Designing a minibinder against UPF0250 protein KDI19_15805

The target is UPF0250 protein KDI19_15805, from Gammaproteobacteria.

Target sequence: MTTTPRIEFPCDYPVKVIAEAEEGLLHEVVSIAQRHDPTLVMTRVTERMSRNGAYNAITIQLWATGEGQLQRLFEELKECQAVRMVL

Starting binder sequence: NEIDEKIAILYYYRDLARKKGNYRLFSIIDAALRAIERALEDGGSDDTIDFVEFALDTAIEVYEIVMRREEQ

Structure prediction before any mutation:
């Protein structure tokens, strides 16, 4: 086993979205994530403001089932106008 | 300074992720570093520094969470 394991699926994966702080963004991000993880509920979603409040980080504890799922989720999140970074 | 130190940590983490074969994490951190460096090129406005500090802390946290899981 010289191959380096990446993520072993399924697992909890903390998807982090950094975006400009604006109204409605949380609902948009959560709605996108729910299409890729139907088990996602709001108790698995947290928010944190940047020091000066210009940015928001949304953390989604996603039930990740595959690399393709994560890739598609990241691509959709990056398409949101306010989203600056997906990690 | 603290920002420069965290940038150096992220470059190290990026390269370590690649060495360990976690190419997803390598790509995520590389893209984050590119965005951070681009923001810094545009100047040191309060909003830029706010973004850079936030993005650095967030990316470091992601690396540590992901790699801790892989060590189990």
């Amino acid at each position: 086993m010289t191959t380096t394991p990446r993520i072993e699926f399924p697992c909890d994966y903390p998807v982090k979205v950094i975006a400009e702080a604006e109204e409605g963004l949380l609902h948009e991000v959560v709605s996108i994530a729910q299409r890729h993880d139907p088990t996602l509920v709001m108790t698995r979603v947290t928010e944190r403001m940047s020091r000066n409040g210009a940015y928001n980080a949304i953390t989604i504890q996603l039930w990740a089932t595959g690399e393709g799922q994560l890739q598609r989720l990241f691509e959709e999140l990056k398409e949101c106008q306010a989203v600056r970074m997906v990690l | 300074n603290e920002i420069d130190e965290k940038i150096a940590i992220l470059y190290y983490y990026r390269d370590l992720a690649r060495k360990k074969g976690n190419y997803r994490l390598f790509s995520i951190i590389d893209a984050a570093l590119r965005a951070i460096e681009r923001a810094l090129e545009d100047g040191g406005s309060d909003d830029t520094i706010d973004f850079v500090e936030f993005a650095l802390d967030t990316a470091i946290e992601v690396y540590e969470i992901v790699m801790r899981r892989e060590e189990q």

All structures and outcomes here are computed by a structural model, so they are plausible predictions that no measurement has verified.

1. The first design changes Ile28 to Phe in the binder's second helix, where the isoleucine rests against target Phe74 and Leu87. It is predicted to bind far worse and is discarded. The ring reaches the same partners, so its bulk or shape probably fits this hydrophobic patch poorly.

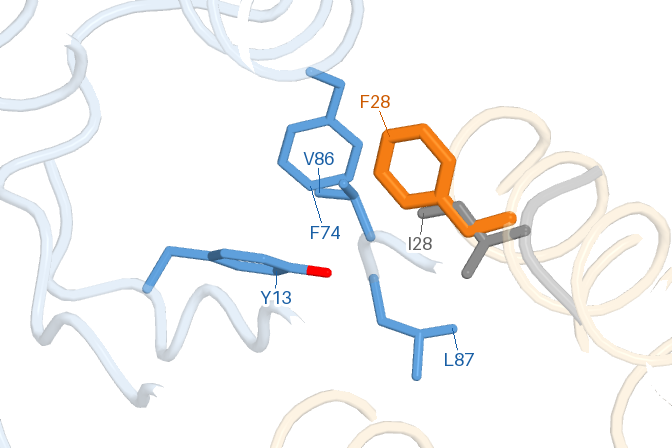
Binder Ile28 to Phe near target Tyr13, Phe74, Val86 and Leu87, with the old side chain gray, the new one orange and target residues blue. Dashes in these pictures mark polar contacts in a single prediction; the text goes by what most predictions agree on, which may be fewer bonds.

2. Two replacements fall in the binder's third helix: Phe51 to Met and Ala59 to Ile. The phenylalanine touches target Ile18, Tyr55, Arg84 and Met85, and the alanine touches Leu87. The modelled interface deteriorates sharply, so the start remains the running best. Met51 keeps only Tyr55, Ile59 still meets Leu87, and the second helix loses packing on target Phe74 and Met85. Either the missing ring or crowding by Ile59 could be responsible.

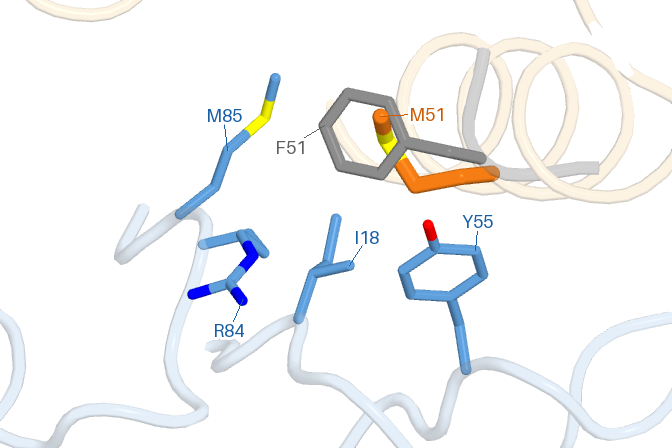
Binder Phe51 to Met, with target Ile18, Tyr55, Arg84 and Met85.

3. Binder Arg24 to Ser replaces a residue that forms a salt bridge with target Glu67 and lies against Leu70. This design is a better predicted binder and becomes the running best. Ser24 hydrogen-bonds to Glu67, while binder Asn22 and Asp47 gain contacts with target Arg6 and Tyr55, respectively. A shorter side chain may let the binder settle more closely.

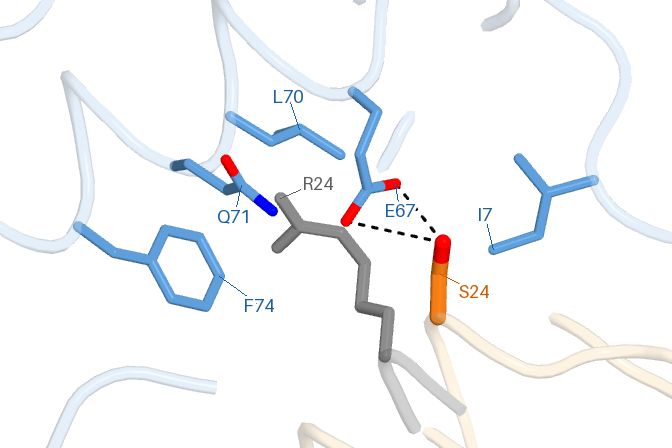
Binder Arg24 to Ser, with target Ile7, Glu67, Leu70, Gln71 and Phe74.

4. Binder Glu53 to Met and Glu61 to Gln alter residues that form salt bridges with target Arg51 and Lys16, respectively. The pair is predicted to destabilize the complex greatly and is dropped. Met53 finds no lasting partner, and Gln61 only grazes Lys16 and Arg48. Lost charge pairing is a plausible cause, though the two bridges need not matter equally.

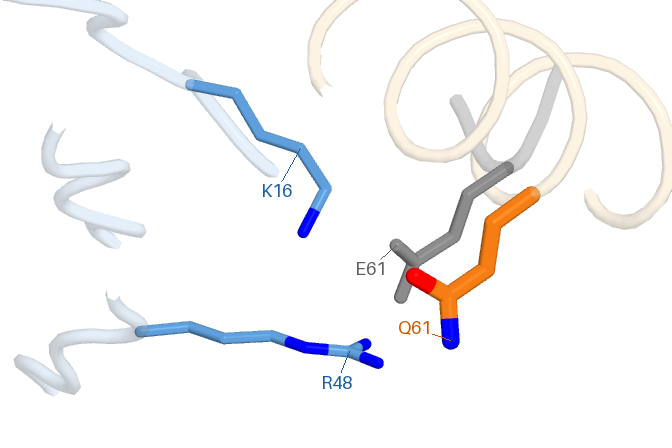
Binder Glu61 to Gln, with target Lys16 and Arg48.

5. This design combines Ile28 to Leu, Phe51 to Tyr, Glu53 to Met and Glu61 to Ile. The old residues supply the packing around target Phe74 and Tyr55 and the bridges to Arg51 and Lys16. It is a much poorer predicted binder, and the running best stands. Leu28 and Tyr51 keep their partners, but both bridges vanish. That echoes design 4, without clearing the other replacements.

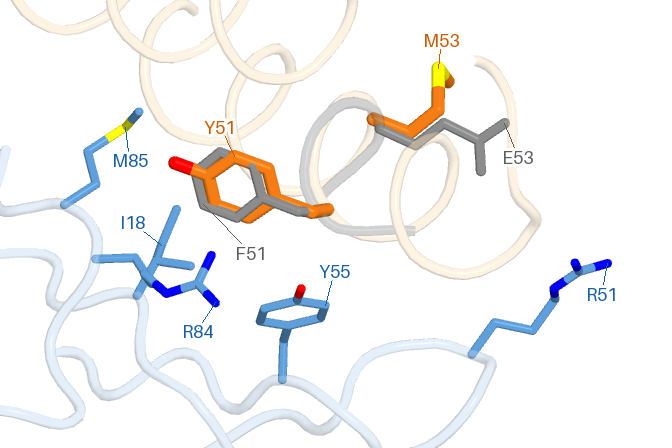
Binder Phe51 to Tyr and Glu53 to Met, with target Ile18, Arg51, Tyr55, Arg84 and Met85.

6. Next come Asp50 to Glu, Glu53 to Thr, Phe54 to Trp and Val66 to His. Binder Asp50 hydrogen-bonds to the target's Ser50–Asn52 loop, Glu53 pairs with Arg51, Phe54 lies across Ile18 and neighboring strands, and Val66 touches Tyr13. The model predicts far worse binding, so none is kept. Glu50 preserves the loop bonds and His66 adds target Ile7, but the Arg51 bridge goes and binder Asp47 leaves Tyr55. The larger side chains may disturb the fit.

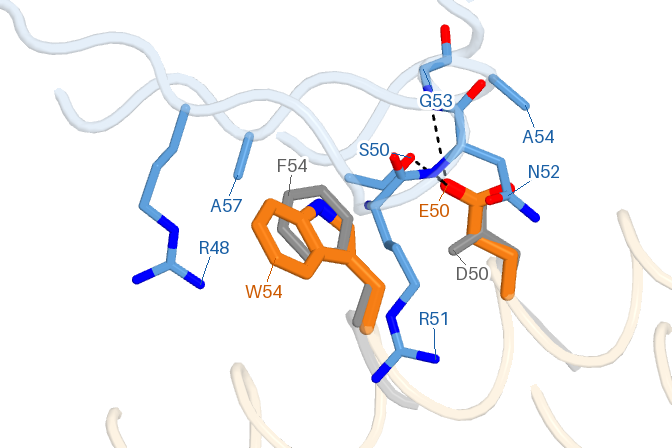
Binder Phe54 to Trp and Asp50 to Glu, with target Arg48, Ser50 through Ala54, and Ala57.

7. The binder receives Leu25 to Asn, Ile36 to Lys, Arg69 to His and Glu70 to Asp. Leu25 has no regular target partner, Ile36 brushes Met85, Arg69 bonds to the Asp12 backbone, and Glu70 touches Arg6. Predicted binding is far worse, and the design is set aside. The model cannot place it reliably, so contacts offer no explanation. Swapping hydrophobic residues for polar ones might unsettle the binder's own fold.

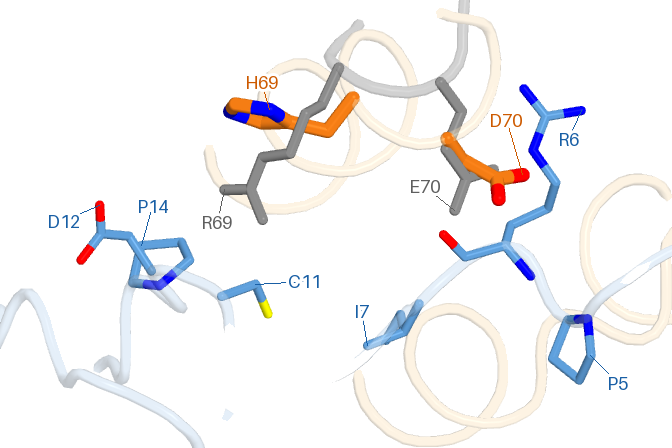
Binder Arg69 to His and Glu70 to Asp, laid onto the earlier design's pose, with target Pro5, Arg6, Ile7, Cys11, Asp12 and Pro14.

8. Here the replacements are Leu25 to Ile, Ile28 to Lys, Phe51 to Glu and Phe54 to Met. Apart from Leu25, the old residues all pack on the target, around Phe74, Tyr55 and Ile18. The modelled interface deteriorates greatly, and nothing carries forward. Ile25 reaches target Ile7 and Tyr13, and Met54 keeps its partners. Glu51 gains a bridge to Arg84 but loses Ile18, and Lys28 trades Leu87 for Tyr13. Putting charges against hydrophobic surface probably costs more than the bridge returns.

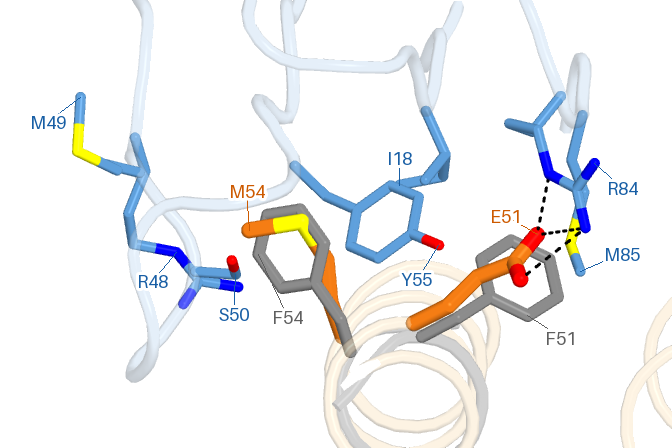
Binder Phe54 to Met and Phe51 to Glu, with target Ile18, Arg48, Met49, Ser50, Tyr55, Arg84 and Met85.

9. Binder Glu53 to Ala changes only the partner of target Arg51. The design is predicted to bind about as well, and the running best stays. Ala53 has no persistent target contact, so this bridge looks dispensable, perhaps because water competes for both charges. Suspicion in designs 4 and 5 shifts toward their other shared loss, Glu61.

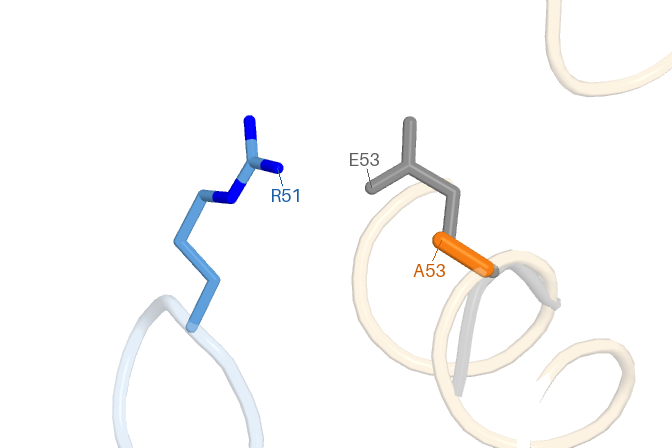
Binder Glu53 to Ala, with target Arg51.

10. Ile28 to Val, at the binder's contact with target Phe74 and Leu87, accompanies Glu71 to Arg, at a position with no settled partner. Together they are predicted to destabilize the complex substantially and are dropped. Val28 keeps both contacts and Arg71 gains none, leaving the result unexplained.

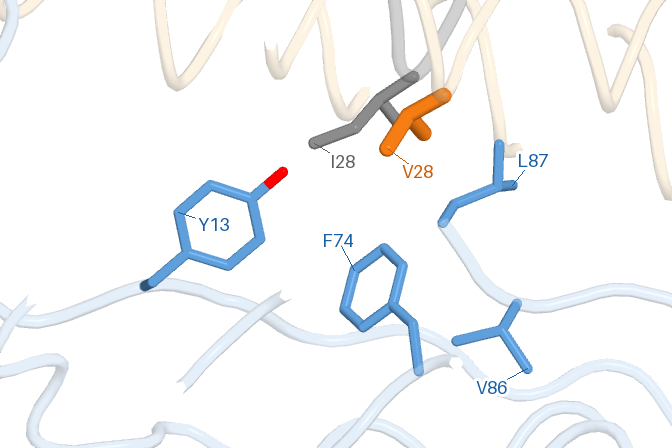
Binder Ile28 to Val, with target Tyr13, Phe74, Val86 and Leu87.

11. This design makes Ala55 to Ser and Thr58 to Asn. The binder's alanine touches target Met85, and its threonine touches Lys16, Ile18 and Leu87. The modelled interface improves, and both replacements join the running best. Ser55 keeps Met85, while Asn58 gives up Leu87 and hydrogen-bonds to Lys16. Binder Glu61 and Val66 add packing on target Lys16 and Pro14, respectively. An amide plausibly suits the lysine, though neither replacement is tested alone.

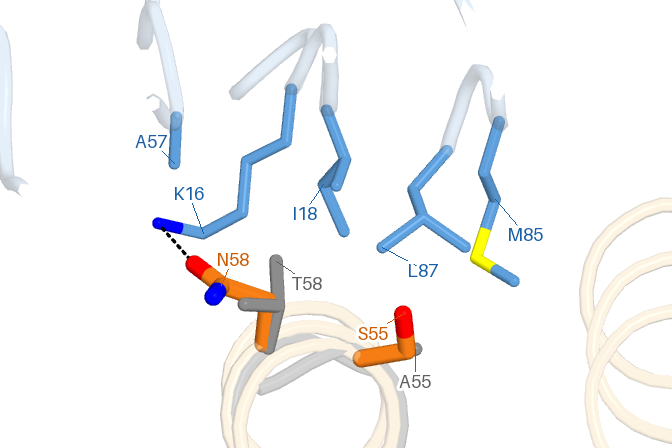
Binder Thr58 to Asn and Ala55 to Ser, with target Lys16, Ile18, Ala57, Met85 and Leu87.

12. The binder now takes Asn22 to Met, Phe54 to Ile, Arg69 to Ile and Glu70 to Ala. Beforehand, Asn22 touches target Ile7, Phe54 covers Ile18 and adjacent strands, Arg69 bonds to the Asp12 backbone, and Glu70 skims Arg6 and Ile7. The result is predicted to bind better and becomes the running best. Met22 and Ala70 both reach target Pro5, and Ala70 forms a backbone-to-backbone hydrogen bond with Arg6. Ile54 keeps its partners except Met49, while Ile69 makes only glancing contacts. A closer hold on the target's N-terminal loop may explain the shared gain.

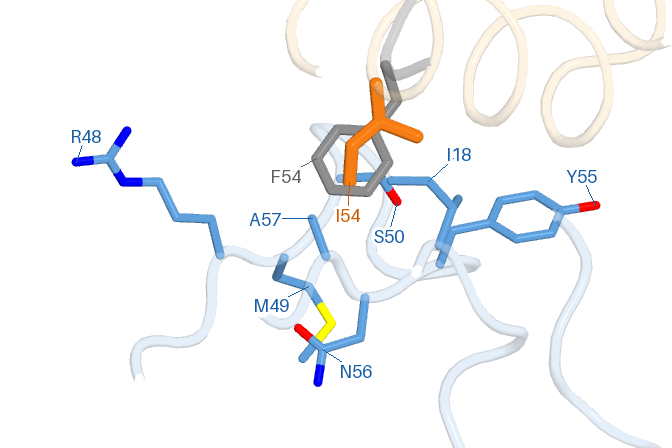
Binder Phe54 to Ile, with target Ile18, Arg48, Met49, Ser50, Tyr55, Asn56 and Ala57.

13. Binder Ile28 to Val is paired with Glu53 to Arg, altering the packing on target Phe74 and Leu87 and the bridge to Arg51. Predicted binding is essentially unchanged, so the running best holds. Val28 keeps only Leu87, and Arg53 lies against Arg51 despite their like charges. Position 53 again seems permissive, and valine is tolerated here, so design 10 cannot simply be blamed on it.

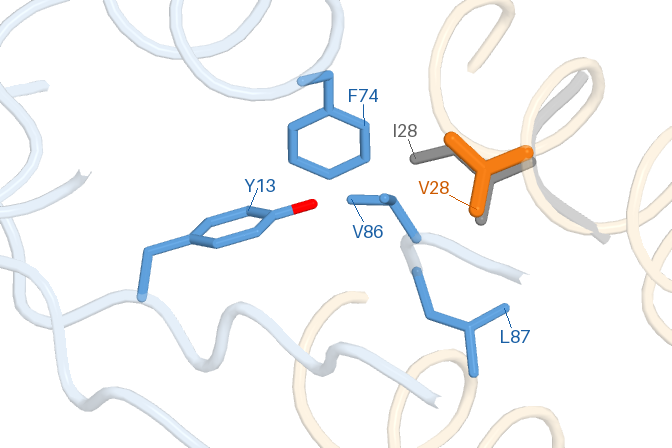
Binder Ile28 to Val, with target Tyr13, Phe74, Val86 and Leu87.

14. Binder Glu71 to Leu replaces a residue that now touches target Pro5. The modelled interface neither improves nor deteriorates appreciably, and the glutamate stays. Leu71 makes the same contact, suggesting that either side chain's carbon atoms can serve.

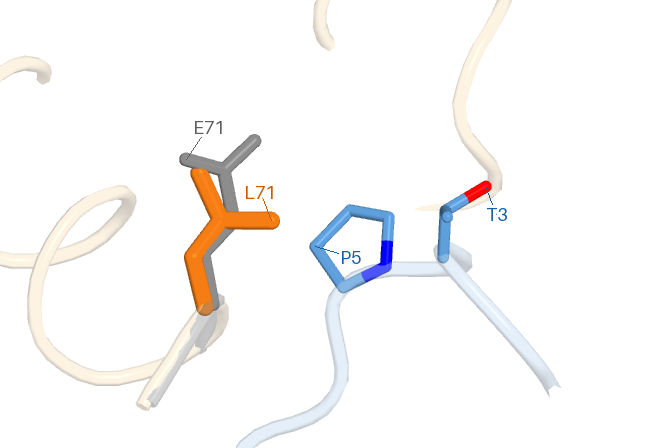
Binder Glu71 to Leu, with target Thr3 and Pro5.

15. This design carries Phe51 to Ile, Glu61 to Tyr, Val62 to Leu and Ile69 to Leu. Binder Phe51 sits on target Ile18, Tyr55 and Arg84, Glu61 pairs with Lys16, Val62 touches Lys16 and Leu87, and Ile69 lightly meets the region around Asp12. It is a far poorer predicted binder and is discarded. No trustworthy placement emerges to explain why, although earlier designs that replace Phe51 or Glu61 also fare badly.

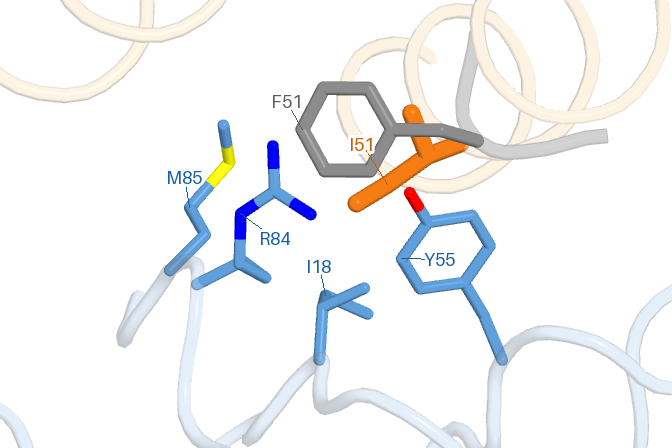
Binder Phe51 to Ile, with target Ile18, Tyr55, Arg84 and Met85.

16. Binder Asp46 to Thr changes a residue in faint contact with target Asn52. The complex is predicted to be about as stable, and the replacement is not kept. Thr46 rests on Asn52, and binder Asp50 gains a hydrogen bond to it. Such additions at the interface's edge apparently contribute little.

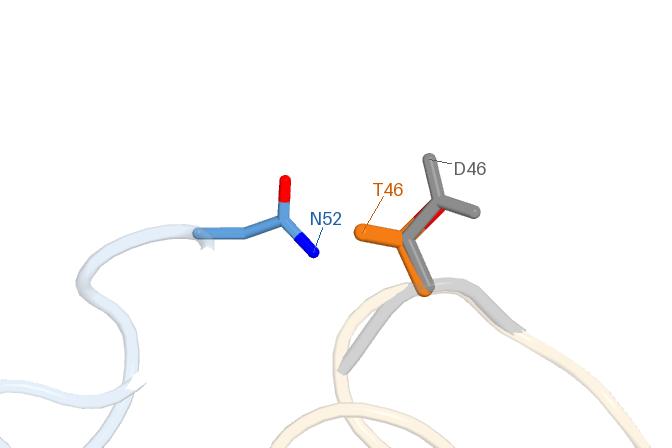
Binder Asp46 to Thr, with target Asn52.

17. The replacements are Ile28 to Met, Phe51 to Trp, Ile69 to Glu and Ala70 to Phe. Binder Ile28 and Phe51 pack around target Phe74 and Ile18, Ile69 grazes the Asp12 region, and Ala70 touches Pro5 and bonds to Arg6. The design is predicted to bind much worse and is dropped. Met28 loses Phe74, Trp51 and binder Ile54 both leave Ile18, and Glu69 has no stable partner. Phe70 spreads toward target Glu8 and Cys11 but loses the backbone bond. The large rings may prevent close seating.

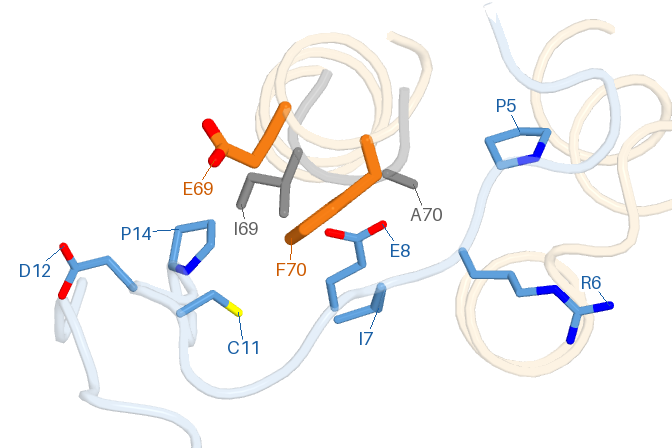
Binder Ala70 to Phe and Ile69 to Glu, with target Pro5 through Glu8, Cys11, Asp12 and Pro14.

The overall best is design 12, which includes the replacements from designs 3 and 11. It is predicted to bind far better than the start, and the model is confident in its interface.

Final binder sequence: NEIDEKIAILYYYRDLARKKGMYSLFSIIDAALRAIERALEDGGSDDTIDFVEISLDNAIEVYEIVMRIAEQ

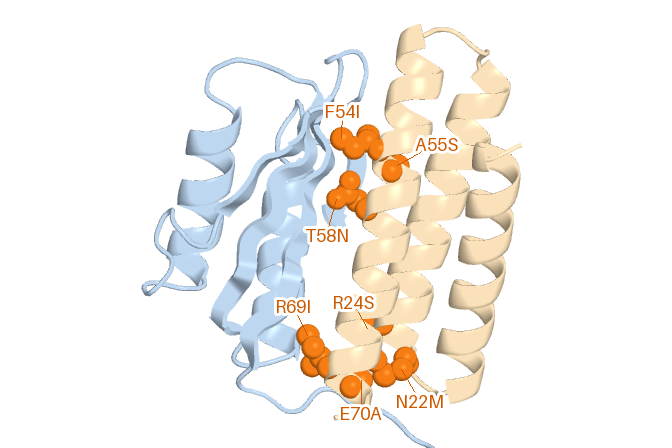
The whole final complex, with the target pale blue, the binder pale orange and side chains that differ from the start as orange spheres.

The predictions favor a binder whose third helix lies along the target's strands with moderately sized hydrophobic side chains. Phe51 and Ile54 cover target Ile18 and Tyr55, while Ala59 and Val62 meet Leu87. From the second helix, Ile28 meets target Phe74 and Leu87, and Ala32 meets Met85.

The favored polar contacts are binder Asp50, hydrogen-bonded to the target's Ser50–Ala54 loop, and Asn58 and Glu61, both engaging target Lys16. Binder Met22, Val66 and a small Ala70 hold the target's N-terminal region, and serine is preferred to arginine at binder position 24. Positions 46 and 53 appear more forgiving.

The predictions argue against an aromatic ring at binder position 28. They also discourage replacing Phe51 or Glu61, putting charges on the hydrophobic patches, and using large rings such as Trp54 or Phe70, although that evidence comes only from combined replacements.